# Seminar notes: fitting a three-helix minibinder to a Fis family protein

Our target was a Regulatory Fis family protein from Kerstersia, possibly just one domain of it. Fis family proteins are best known as bacterial DNA-binding regulators.

Target sequence: MAHRVREGGLLMLPGDAAWAGAWRDTLGDTAARLLVRDIDLLQVFGATVAAEAMMAQPGDAGGDSLAAQALGRLDPVLRRFDFCILPVQRASLRRARLMLAWRRHAGASVPLLGLLDGLTAPAIRDLLLLGMDDFVLGDANADEVLARAARFPAAARNRDERSGGVAGAPAGLPAEVRTGLPAAGMPLLALCGISHAEVPFQEAKRQVLGQFEQEYLNVALRDAGGNVAAAARAVNKHRRAFWSLMRKHGFDARRYRQAPGEAVS

The binder was a 78-residue minibinder built from three helices.

Starting binder: MKINLTEEQQKKFDRLEEIRNEMKDIFQRGLDSEEDKARVYELMREFLETFLDLFDELSIIEKMKLYEQYQAVLAFIM

This is the structural model for those sequences.
């Protein structure tokens, strides 16, 4: 009864590599069924691309373009494996969220198995919602990994049609948030408010949007000298919606009427 | 481009720039020695920690500016 050896690519990330390597070493007696190989991201990208990333200027399209280039270099390496393993600990949770947000934007096809340690159930749920395909906990043995991997499409490394069969330039950012965060999108939201596994992604998103609303109101009211109707028109909002935001955040238009021209201008 | 920072926040921002420049120099040399690789991994970890520490202190508008400033670096050190 011959079984195909399943190959997993282990992402060796800064801060997690020692722990991930220790875990991989606990699996060494099952090479007939599961082979785990380290993926060194510095080797994949090379020094030239790395140097360009360090020199990129603010306001260039280069940040998102460099992310697409990096994923373009990484994807062929990942596609050699049946699945890849993403180690995540509490300290690296925000990095994992950012990576998943970028992966979702780029449309990566290789199944991603989380190797999770010390995360709460809400944090794990957030990672799954961001596109992590499945997970095991940090004491998982090879049988547990294989059981999860069995649910992934067989022969992922031989699939051309689903994993990127749509040849084409990256589309624009998939989500322009109506709150004025179009350049940042999901990656910025993935970083916000979740430095600890105890704050669910949806709550962190709500807190960030609240902070944005407060900054937005402050600028709009200052520019309008406390004239609420003018402030609402300047930002293309109905007066009722603008008043509702002011009430939500406790804004008082009178605090802005001392701007230049305050003497009945 | 212009990020409104307190004096303490400016120190963190200056450190981010120092780390970026040191990593740039190492990569321009070709990243051939094990000492250079170990140094880069340490710098990447410090960059991410310092970035997130500063990011958490900023208003949402300043968070956007800081992210835009460093999104290429972040994309790479992921």
């Amino acid at each position: 009864m011959a079984h195909r050896v399943r190959e997993g690519g282990l992402l060796m990330l800064p801060g997690d590599a020692a722990w991930a390597g220790a875990w991989r070493d606990t699996l060494g007696d099952t090479a007939a069924r599961l082979l785990v190989r380290d993926i060194d991201l510095l080797q994949v990208f090379g020094a030239t691309v790395a140097a360009e990333a360090m020199m990129a200027q603010p306001g260039d399209a280069g940040g998102d373009s460099l992310a697409a280039q990096a994923l373009g270099r990484l994807d062929p390496v990942l596609r050699r494996f049946d699945f890849c393993i993403l180690p995540v600990q509490r300290a690296s949770l925000r990095r994992a969220r950012l990576m998943l947000a970028w992966r979702r934007h780029a449309g990566a096809s290789v199944p991603l198995l989380g190797l999770l340690d010390g995360l709460t159930a809400p944090a794990i749920r957030d990672l799954l919602l961001l596109g992590m395909d499945d997970f095991v906990l940090g004491d998982a043995n090879a049988d547990e990994v294989l059981a999860r991997a069995a649910r992934f499409p067989a022969a992922a490394r031989n699939r051309d049609e689903r994993s990127g069969g749509v040849a084409g330039a990256p589309a624009g950012l998939p989500a322009e948030v109506r709150t004025g965060l179009p350049a940042a999108g999901m990656p910025l939201l993935a970083l916000c408010g979740i430095s600890h596994a105890e704050v669910p992604f949806q709550e962190a998103k709500r807190q960030v949007l609240g902070q944005f609303e407060q900054e937005y109101l402050n600028v709009a009211l200052r520019d309008a000298g406390g004239n609420v109707a003018a402030a609402a028109r300047a930002v293309n909002k109905h007066r009722r919606a603008f008043w509702s935001l002011m009430r939500k955040h406790g804004f008082d238009a009178r605090r802005y009427r001392q701007a230049p021209g305050e003497a009945v201008s | 481009m212009k990020i409104n920072l307190t004096e303490e926040q400016q120190k963190k921002f200056d450190r981010l720039e120092e780390i970026r420049n040191e990593m740039k120099d190492i990569f321009q040399r070709g990243l051939d020695s094990e000492e250079d690789k170990a140094r880069v991994y340490e710098l990447m970890r410090e960059f991410l920690e310092t970035f997130l520490d500063l990011f958490d202190e900023l208003s949402i508008i300043e968070k956007m500016k800081l992210y835009e400033q460093y999104q290429a670096v972040l994309a790479f050190i992921m």

The site was mostly helical and mostly greasy. Target residues Leu42, Phe45, Ala50 and Met54 lined one stretch, and Leu188, Leu191 and Cys192 formed another. Between them sat Arg94, Arg95 and Trp102, with the acidic Glu215 towards one edge. The binder laid Phe27 and Phe76 on the first stretch and Phe55 on the second, while its Asp56 paired with target Arg94.

Nothing here was measured: the structures and the binding effects alike came from a computer model's judgement of the interface. Each candidate was compared with the baseline, meaning the best design so far. Try calling each one before you hear the result.

## 1. p.Lys24Ala

The first candidate cut a long side chain down to a stub. Binder Lys24, on helix 1, lay across target Met54 and Met55.

p.Lys24Ala, applied to this binder, was predicted to yield a looser binder of the target, so the baseline stayed as it was. Ala24 still touched Met54 but lost Met55. The likely reason is size: the carbon chain of lysine can cover a greasy methionine, and alanine has little to offer in its place.

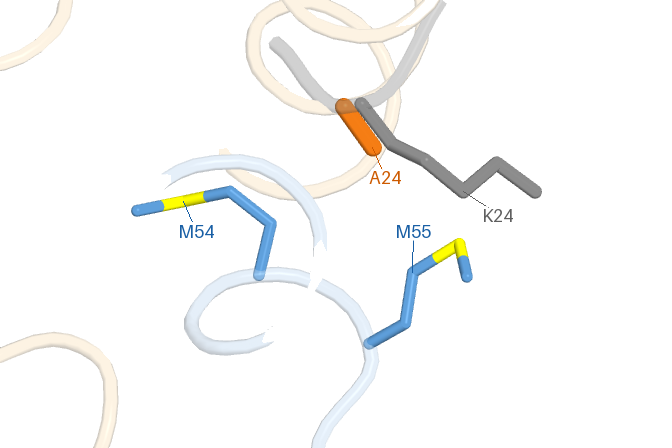
Close-up of p.Lys24Ala with target residues Met54 and Met55; the old side chain is gray, the new one orange and the target's residues blue. Dashes in these pictures mark polar contacts in a single prediction; some don't hold up in repeat predictions, and the text doesn't count them.

## 2. p.Met78Ile

Next came the binder's last residue, just past helix 3. Met78 rested on target Arg95, Met99 and Trp102, and the replacement was a shorter, branched side chain.

Quick pass on p.Met78Ile: it seemed to help binding, by prediction, and this candidate became the new baseline. Ile78 kept Met99, gave up Arg95 and Trp102, and picked up Phe45. Perhaps the stiffer isoleucine simply paid less to be held still among greasy neighbours.

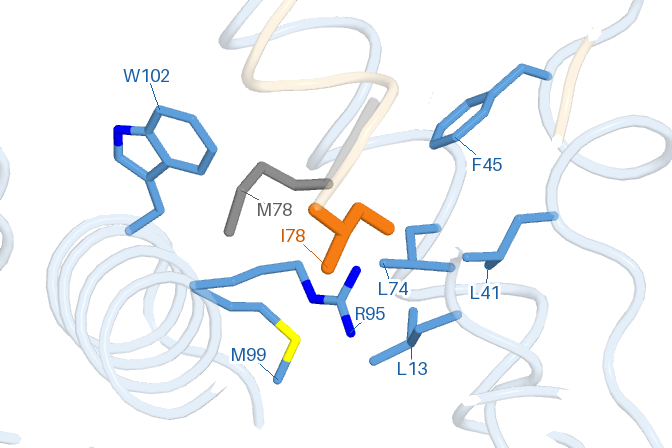
Close-up of p.Met78Ile, with target residues including Phe45, Arg95, Met99 and Trp102.

## 3. p.Asp56Glu

Binder Asp56, on helix 2, formed a salt bridge with target Arg94. This replacement kept the negative charge and lengthened the arm carrying it.

We looked at p.Asp56Glu on its own. Predicted call: it reduced binding, and the baseline was retained. Yet Glu56 kept the salt bridge, and binder Asp53 gained one to the same arginine. Binder Ile61 also reached Tyr216. On the debit side, binder Ile60 lost Val208 and binder Tyr67 lost its hydrogen bond to Trp102. Contacts at position 56 don't explain the result; those distant losses may have contributed.

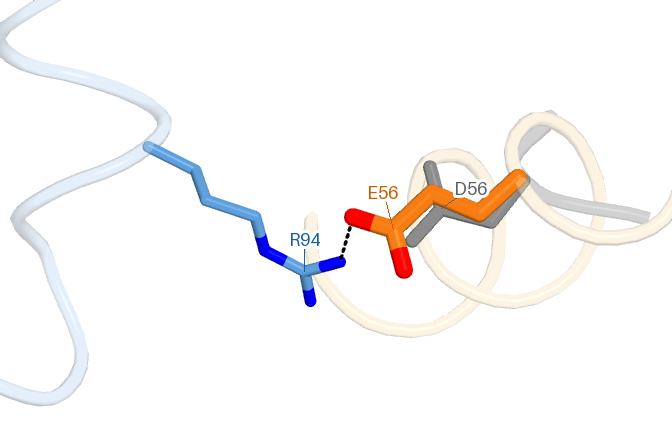
Close-up of p.Asp56Glu with target residue Arg94.

## 4. p.Leu48Val

Binder Leu48, also on helix 2, packed against target Arg95. Valine is just as greasy, but shorter.

Here p.Leu48Val was examined by itself. Binding to the target was, by prediction, greatly diminished by it, and the baseline did not change. Val48 made no steady contact with the target. Elsewhere, binder Ile60 lost Val208 and Glu215, and binder Tyr67 lost its hydrogen bond to Trp102; the backbone of binder Leu52 gained one to Arg94. The simplest inference is that valine was too short to cover Arg95.

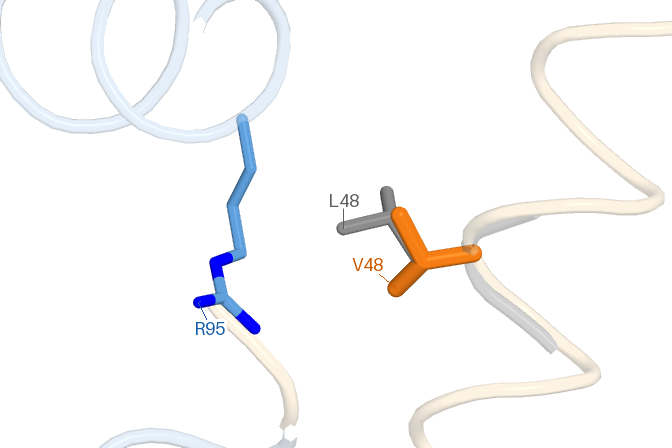
Close-up of p.Leu48Val with target residue Arg95.

## 5. p.Leu48Glu

The same position again, with binder Leu48 still packed on target Arg95. This time the replacement brought a negative charge to face a positive one.

The modelled interface with the target after p.Leu48Glu was plausibly less stable, and the baseline stood. Glu48 did pack on Arg95 and did form the salt bridge. Still, the new charge pair apparently failed to repay the loss of leucine's greasy bulk, perhaps because both charges had to shed water to meet.

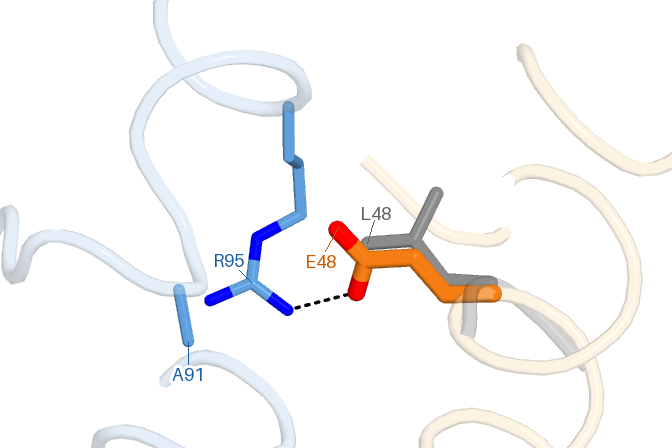
Close-up of p.Leu48Glu with target residues Ala91 and Arg95.

## 6. p.Met1Phe

Then to the binder's loose front end, where Met1 only grazed target Pro58. The replacement was a bulky aromatic.

Entry note: the p.Met1Phe variant of this binder was predicted to bind the target less tightly than the baseline, which therefore remained in place. Phe1 had no steady contact with the target at all. Since Met1 had contributed so little, the contacts give only a weak explanation, and I would leave the cause open.

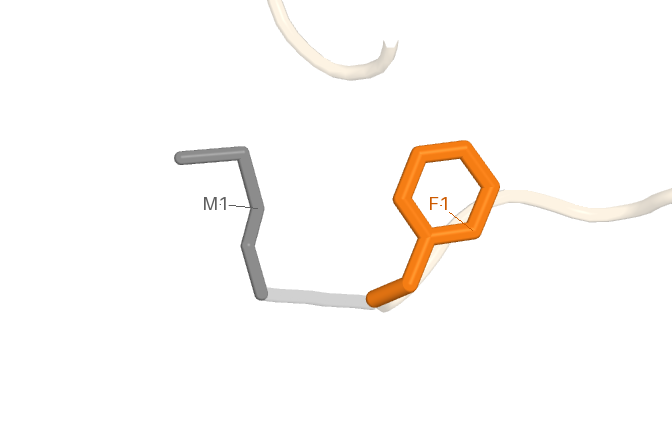
Close-up of p.Met1Phe, with the old binder laid onto the new pose; no target residue is close enough to be drawn.

## 7. p.Lys37Arg, p.Ile60Phe and p.Ile78Met

This candidate carried three replacements. Binder Lys37, on helix 2, packed on target Leu42. Binder Ile60, at the start of helix 3, touched Val208, Gln211, Phe212 and Glu215. Binder Ile78 sat on Phe45 and Met99, and here it went back to methionine.

The trio, applied to this binder, was predicted to yield a binder equivalent to the baseline, which was kept. Arg37 formed a salt bridge with Asp40. Phe60 held Val208 and Phe212 and added Leu188 and Leu189, but dropped Gln211 and Glu215. Met78 swapped Phe45 for Trp102. Gains and losses may have cancelled, but the trio can't tell us which replacement did what.

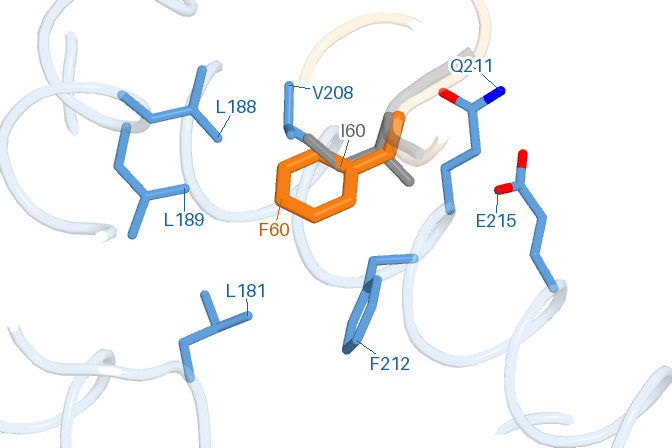
Close-up of p.Ile60Phe, with target residues including Leu188, Leu189, Val208 and Phe212.

## 8. p.Leu31Val

Binder Leu31, in the loop after helix 1, packed on target Leu42. Valine trimmed it slightly.

Quick pass on p.Leu31Val: it seemed binding-neutral in the model, and the baseline held. Val31 lost its steady contact with the target, while binder Ser59 gained a hydrogen bond to Glu215. Other greasy binder side chains also covered Leu42, which may be why this loss was tolerated.

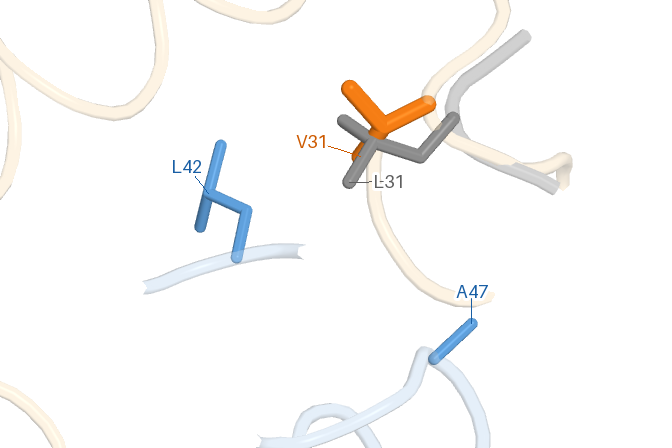
Close-up of p.Leu31Val with target residues Leu42 and Ala47.

## 9. p.Ile77Met

Binder Ile77, near the end of helix 3, merely brushed target Pro14 and Arg95. Methionine is longer and more flexible.

We looked at p.Ile77Met next. Predicted call: it enhanced binding, and the candidate was carried forward as the baseline. Met77 still only brushed the target, now at Leu13 as well. Nearby, binder Tyr41 gained Leu13 and binder Ile78 gained Leu71. The extra reach of methionine may have helped, though such small changes don't fully account for the gain.

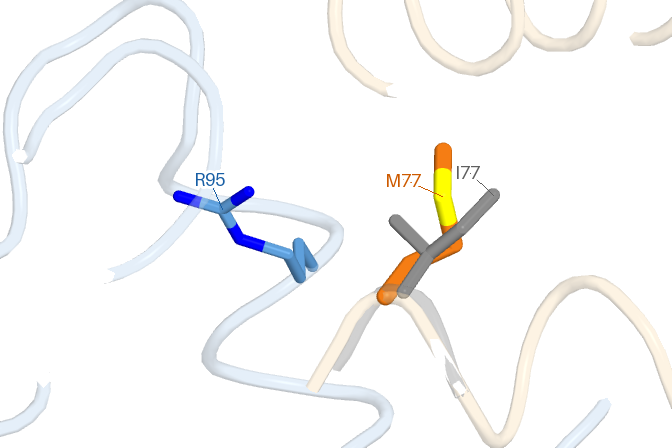
Close-up of p.Ile77Met with target residue Arg95.

## 10. p.Val40Ile, p.Phe55Gln and p.Val73Ile

Three replacements again. Binder Val40 packed on target Leu42, and binder Val73 on Met54; each became isoleucine. Binder Phe55, on helix 2, covered Leu188, Leu191 and Cys192, and became glutamine.

Here the three were examined together. Binding to the target was, by prediction, strongly diminished, and the baseline survived. Ile40 and Ile73 kept their partners, but Gln55 only skimmed Leu191. Binder Ile60 picked up Leu188 and Cys192, while the backbone of binder Ile61 lost its hydrogen bond to Glu215. A polar side chain on a greasy patch is the natural suspect, though no candidate tested it alone.

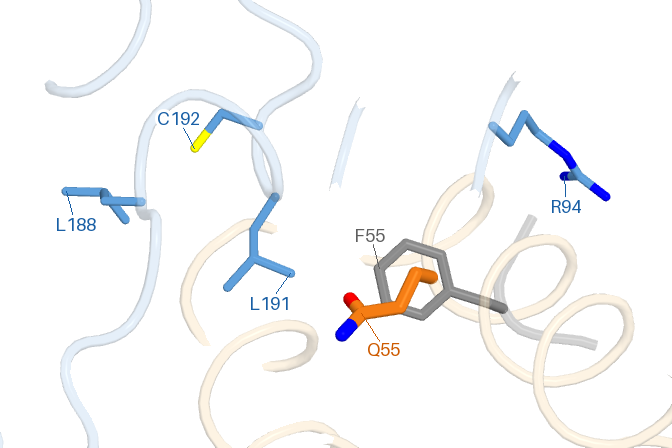
Close-up of p.Phe55Gln with target residues Arg94, Leu188, Leu191 and Cys192.

## 11. p.Tyr67Leu

Binder Tyr67, on helix 3, packed on target Trp102, Leu188 and Leu191, and hydrogen-bonded to Trp102. Leucine kept the grease but not the ring or the hydroxyl.

The interface with the target after p.Tyr67Leu was plausibly less stable, according to the model, and the baseline was unchanged. Leu67 kept Leu188 and found Ala184 and Pro187, but lost Trp102 and Leu191. The side chain of binder Gln71 also lost its hydrogen bond to the backbone of Gly63. Leucine has no polar group to replace tyrosine's hydrogen bond, which probably counted against it.

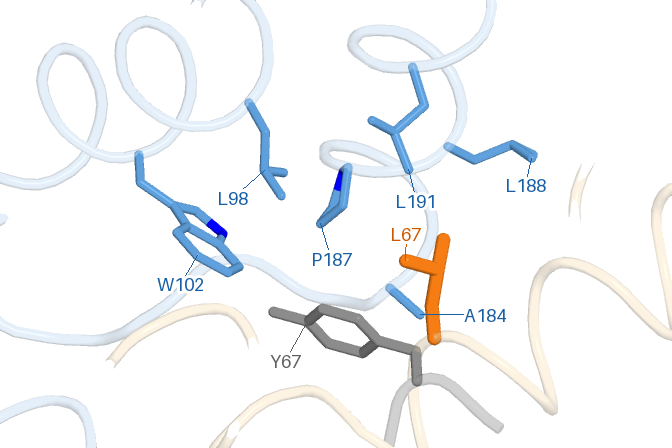
Close-up of p.Tyr67Leu, with target residues including Trp102, Ala184, Pro187, Leu188 and Leu191.

## 12. p.Gln71Ala

That brought us to binder Gln71 itself, on helix 3. It packed on target Gly63 and hydrogen-bonded to that residue's backbone. Alanine removed the polar group.

Entry note: the p.Gln71Ala variant of this binder was predicted to bind the target about as tightly as the baseline, which we kept. Ala71 still packed on Gly63. Binder Glu68 now hydrogen-bonded to the Gly63 backbone, and binder Tyr67 to Asp64, while binder Tyr41 lost its hydrogen bond to the backbone of Met12. New hydrogen bonds may have offset the lost ones.

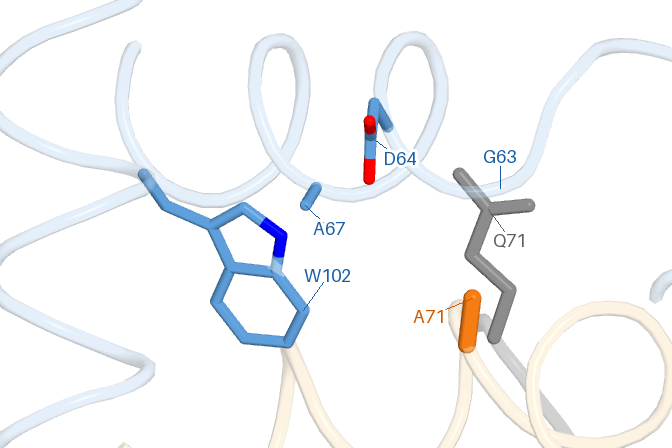
Close-up of p.Gln71Ala with target residues Gly63, Asp64, Ala67 and Trp102.

## 13. p.Leu31Val, p.Ile61Met and p.Ala75Glu

Binder Leu31 packed on target Leu42. Binder Ile61 packed on Glu215, with a hydrogen bond from its backbone. Binder Ala75, on helix 3, nestled against Ala67 and Trp102, and was to become a charged glutamate.

This threefold change, applied to this binder, was predicted to yield a much looser binder of the target, leaving the baseline where it was. Val31 lost its contact, Met61 moved to Phe212 and Tyr216, and Glu75 kept only Trp102. Since p.Leu31Val alone had looked neutral on an earlier baseline, suspicion falls on the other two, perhaps most on a charge placed among greasy neighbours. The candidate can't separate them.

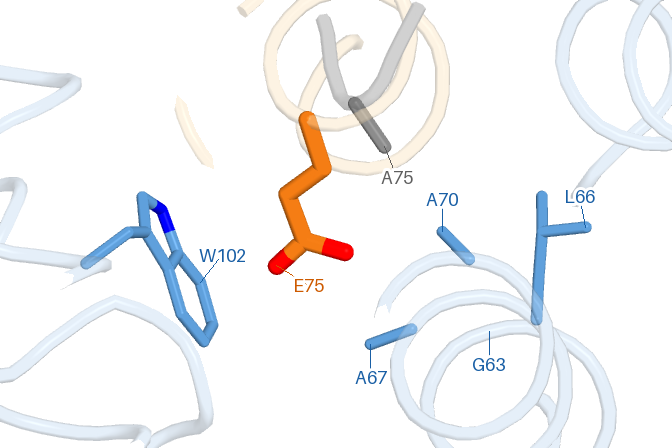
Close-up of p.Ala75Glu, with target residues including Gly63, Ala67 and Trp102.

## 14. p.Tyr41Trp

Binder Tyr41, on helix 2, packed on target Leu13, Pro14 and Leu42, and its side chain hydrogen-bonded to the backbone of Met12. Tryptophan offered a larger aromatic surface.

Quick pass on p.Tyr41Trp: it seemed binding-neutral, again by prediction, and the baseline stayed. Trp41 kept all three packing partners and added Met12, but lost the hydrogen bond. More aromatic surface may have paid for that loss.

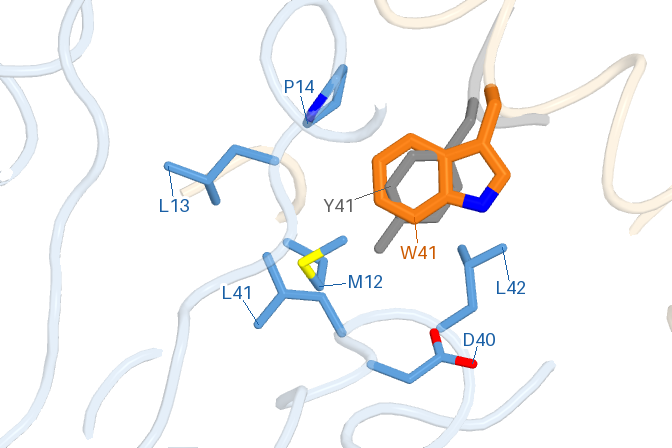
Close-up of p.Tyr41Trp, with target residues including Met12, Leu13, Pro14 and Leu42.

## 15. p.Leu52Phe, p.Asp56Glu and p.Gln71Ala

Binder Leu52, on helix 2, packed on target Arg94. Binder Asp56 held its salt bridge with the same arginine, and binder Gln71 its hydrogen bond to the Gly63 backbone. All three were replaced together.

We looked at the combination as a unit. Predicted call: it enhanced binding, and it became the baseline. Phe52 spread over Arg94, Arg95 and Leu191. Glu56 both packed on and paired with Arg94, and binder Asp53 added a salt bridge there. Ala71 stayed on Gly63. An aromatic ring packs well on arginine, so Phe52 is a plausible contributor. But it was never tried alone, and the other two had brought no gain singly on earlier comparisons.

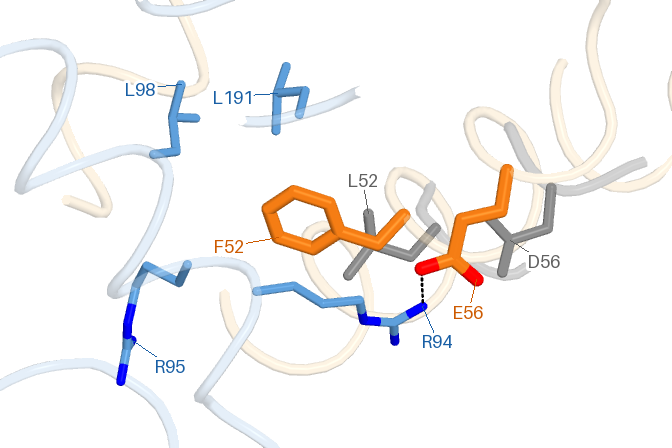
Close-up of p.Leu52Phe and p.Asp56Glu with target residues Arg94, Arg95, Leu98 and Leu191.

## The design we ended with

The overall best was this last candidate, carrying p.Leu52Phe, p.Asp56Glu, p.Gln71Ala, p.Ile77Met and p.Met78Ile. It was predicted to bind far better than the starting design.

Final binder: MKINLTEEQQKKFDRLEEIRNEMKDIFQRGLDSEEDKARVYELMREFLETFFDLFEELSIIEKMKLYEQYAAVLAFMI

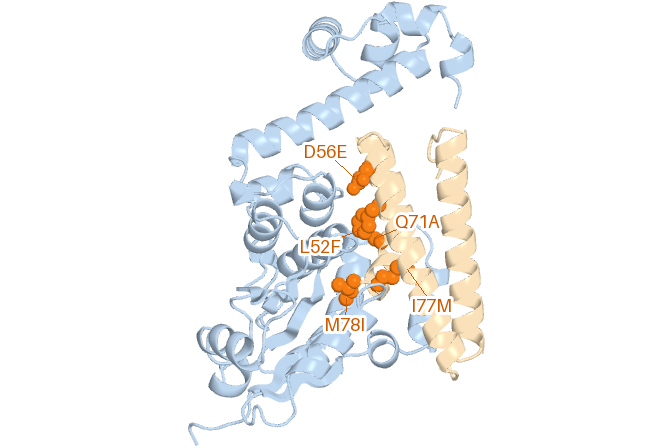
The whole final complex, target pale blue and binder pale orange, with the side chains that differ from the start as orange spheres.

## What this target wants from a binder

The predictions favored a greasy, well-filled interface with acids placed around Arg94. At binder position 48 they favored leucine: valine was too short, and glutamate fell behind despite its salt bridge. Position 67 favored tyrosine, which offers both a ring and a hydrogen bond. Position 24 favored a long side chain over alanine.

Around Arg94, an acid at position 56 suited the charge, but glutamate looked good only alongside Phe52 and Ala71. That group is best treated as a package. At the end of helix 3, Met77 was favored over isoleucine. Ile78 was favored over methionine when tested alone, though a triple replacement that restored Met78 came out level.

Some positions were forgiving: 31 accepted leucine or valine, 41 tyrosine or tryptophan, and 71 glutamine or alanine. The central Phe27 and Phe76 were never varied, so their value is inferred only from their many contacts.

As for what to avoid, the predictions warned against shortening Leu48 or trading it for a charge. They also gave reason for caution about a polar residue at 55 or a charged one at 75, where small Ala75 fits beside Ala67 and Trp102. Those last two warnings come from combined replacements, so they remain suspicions.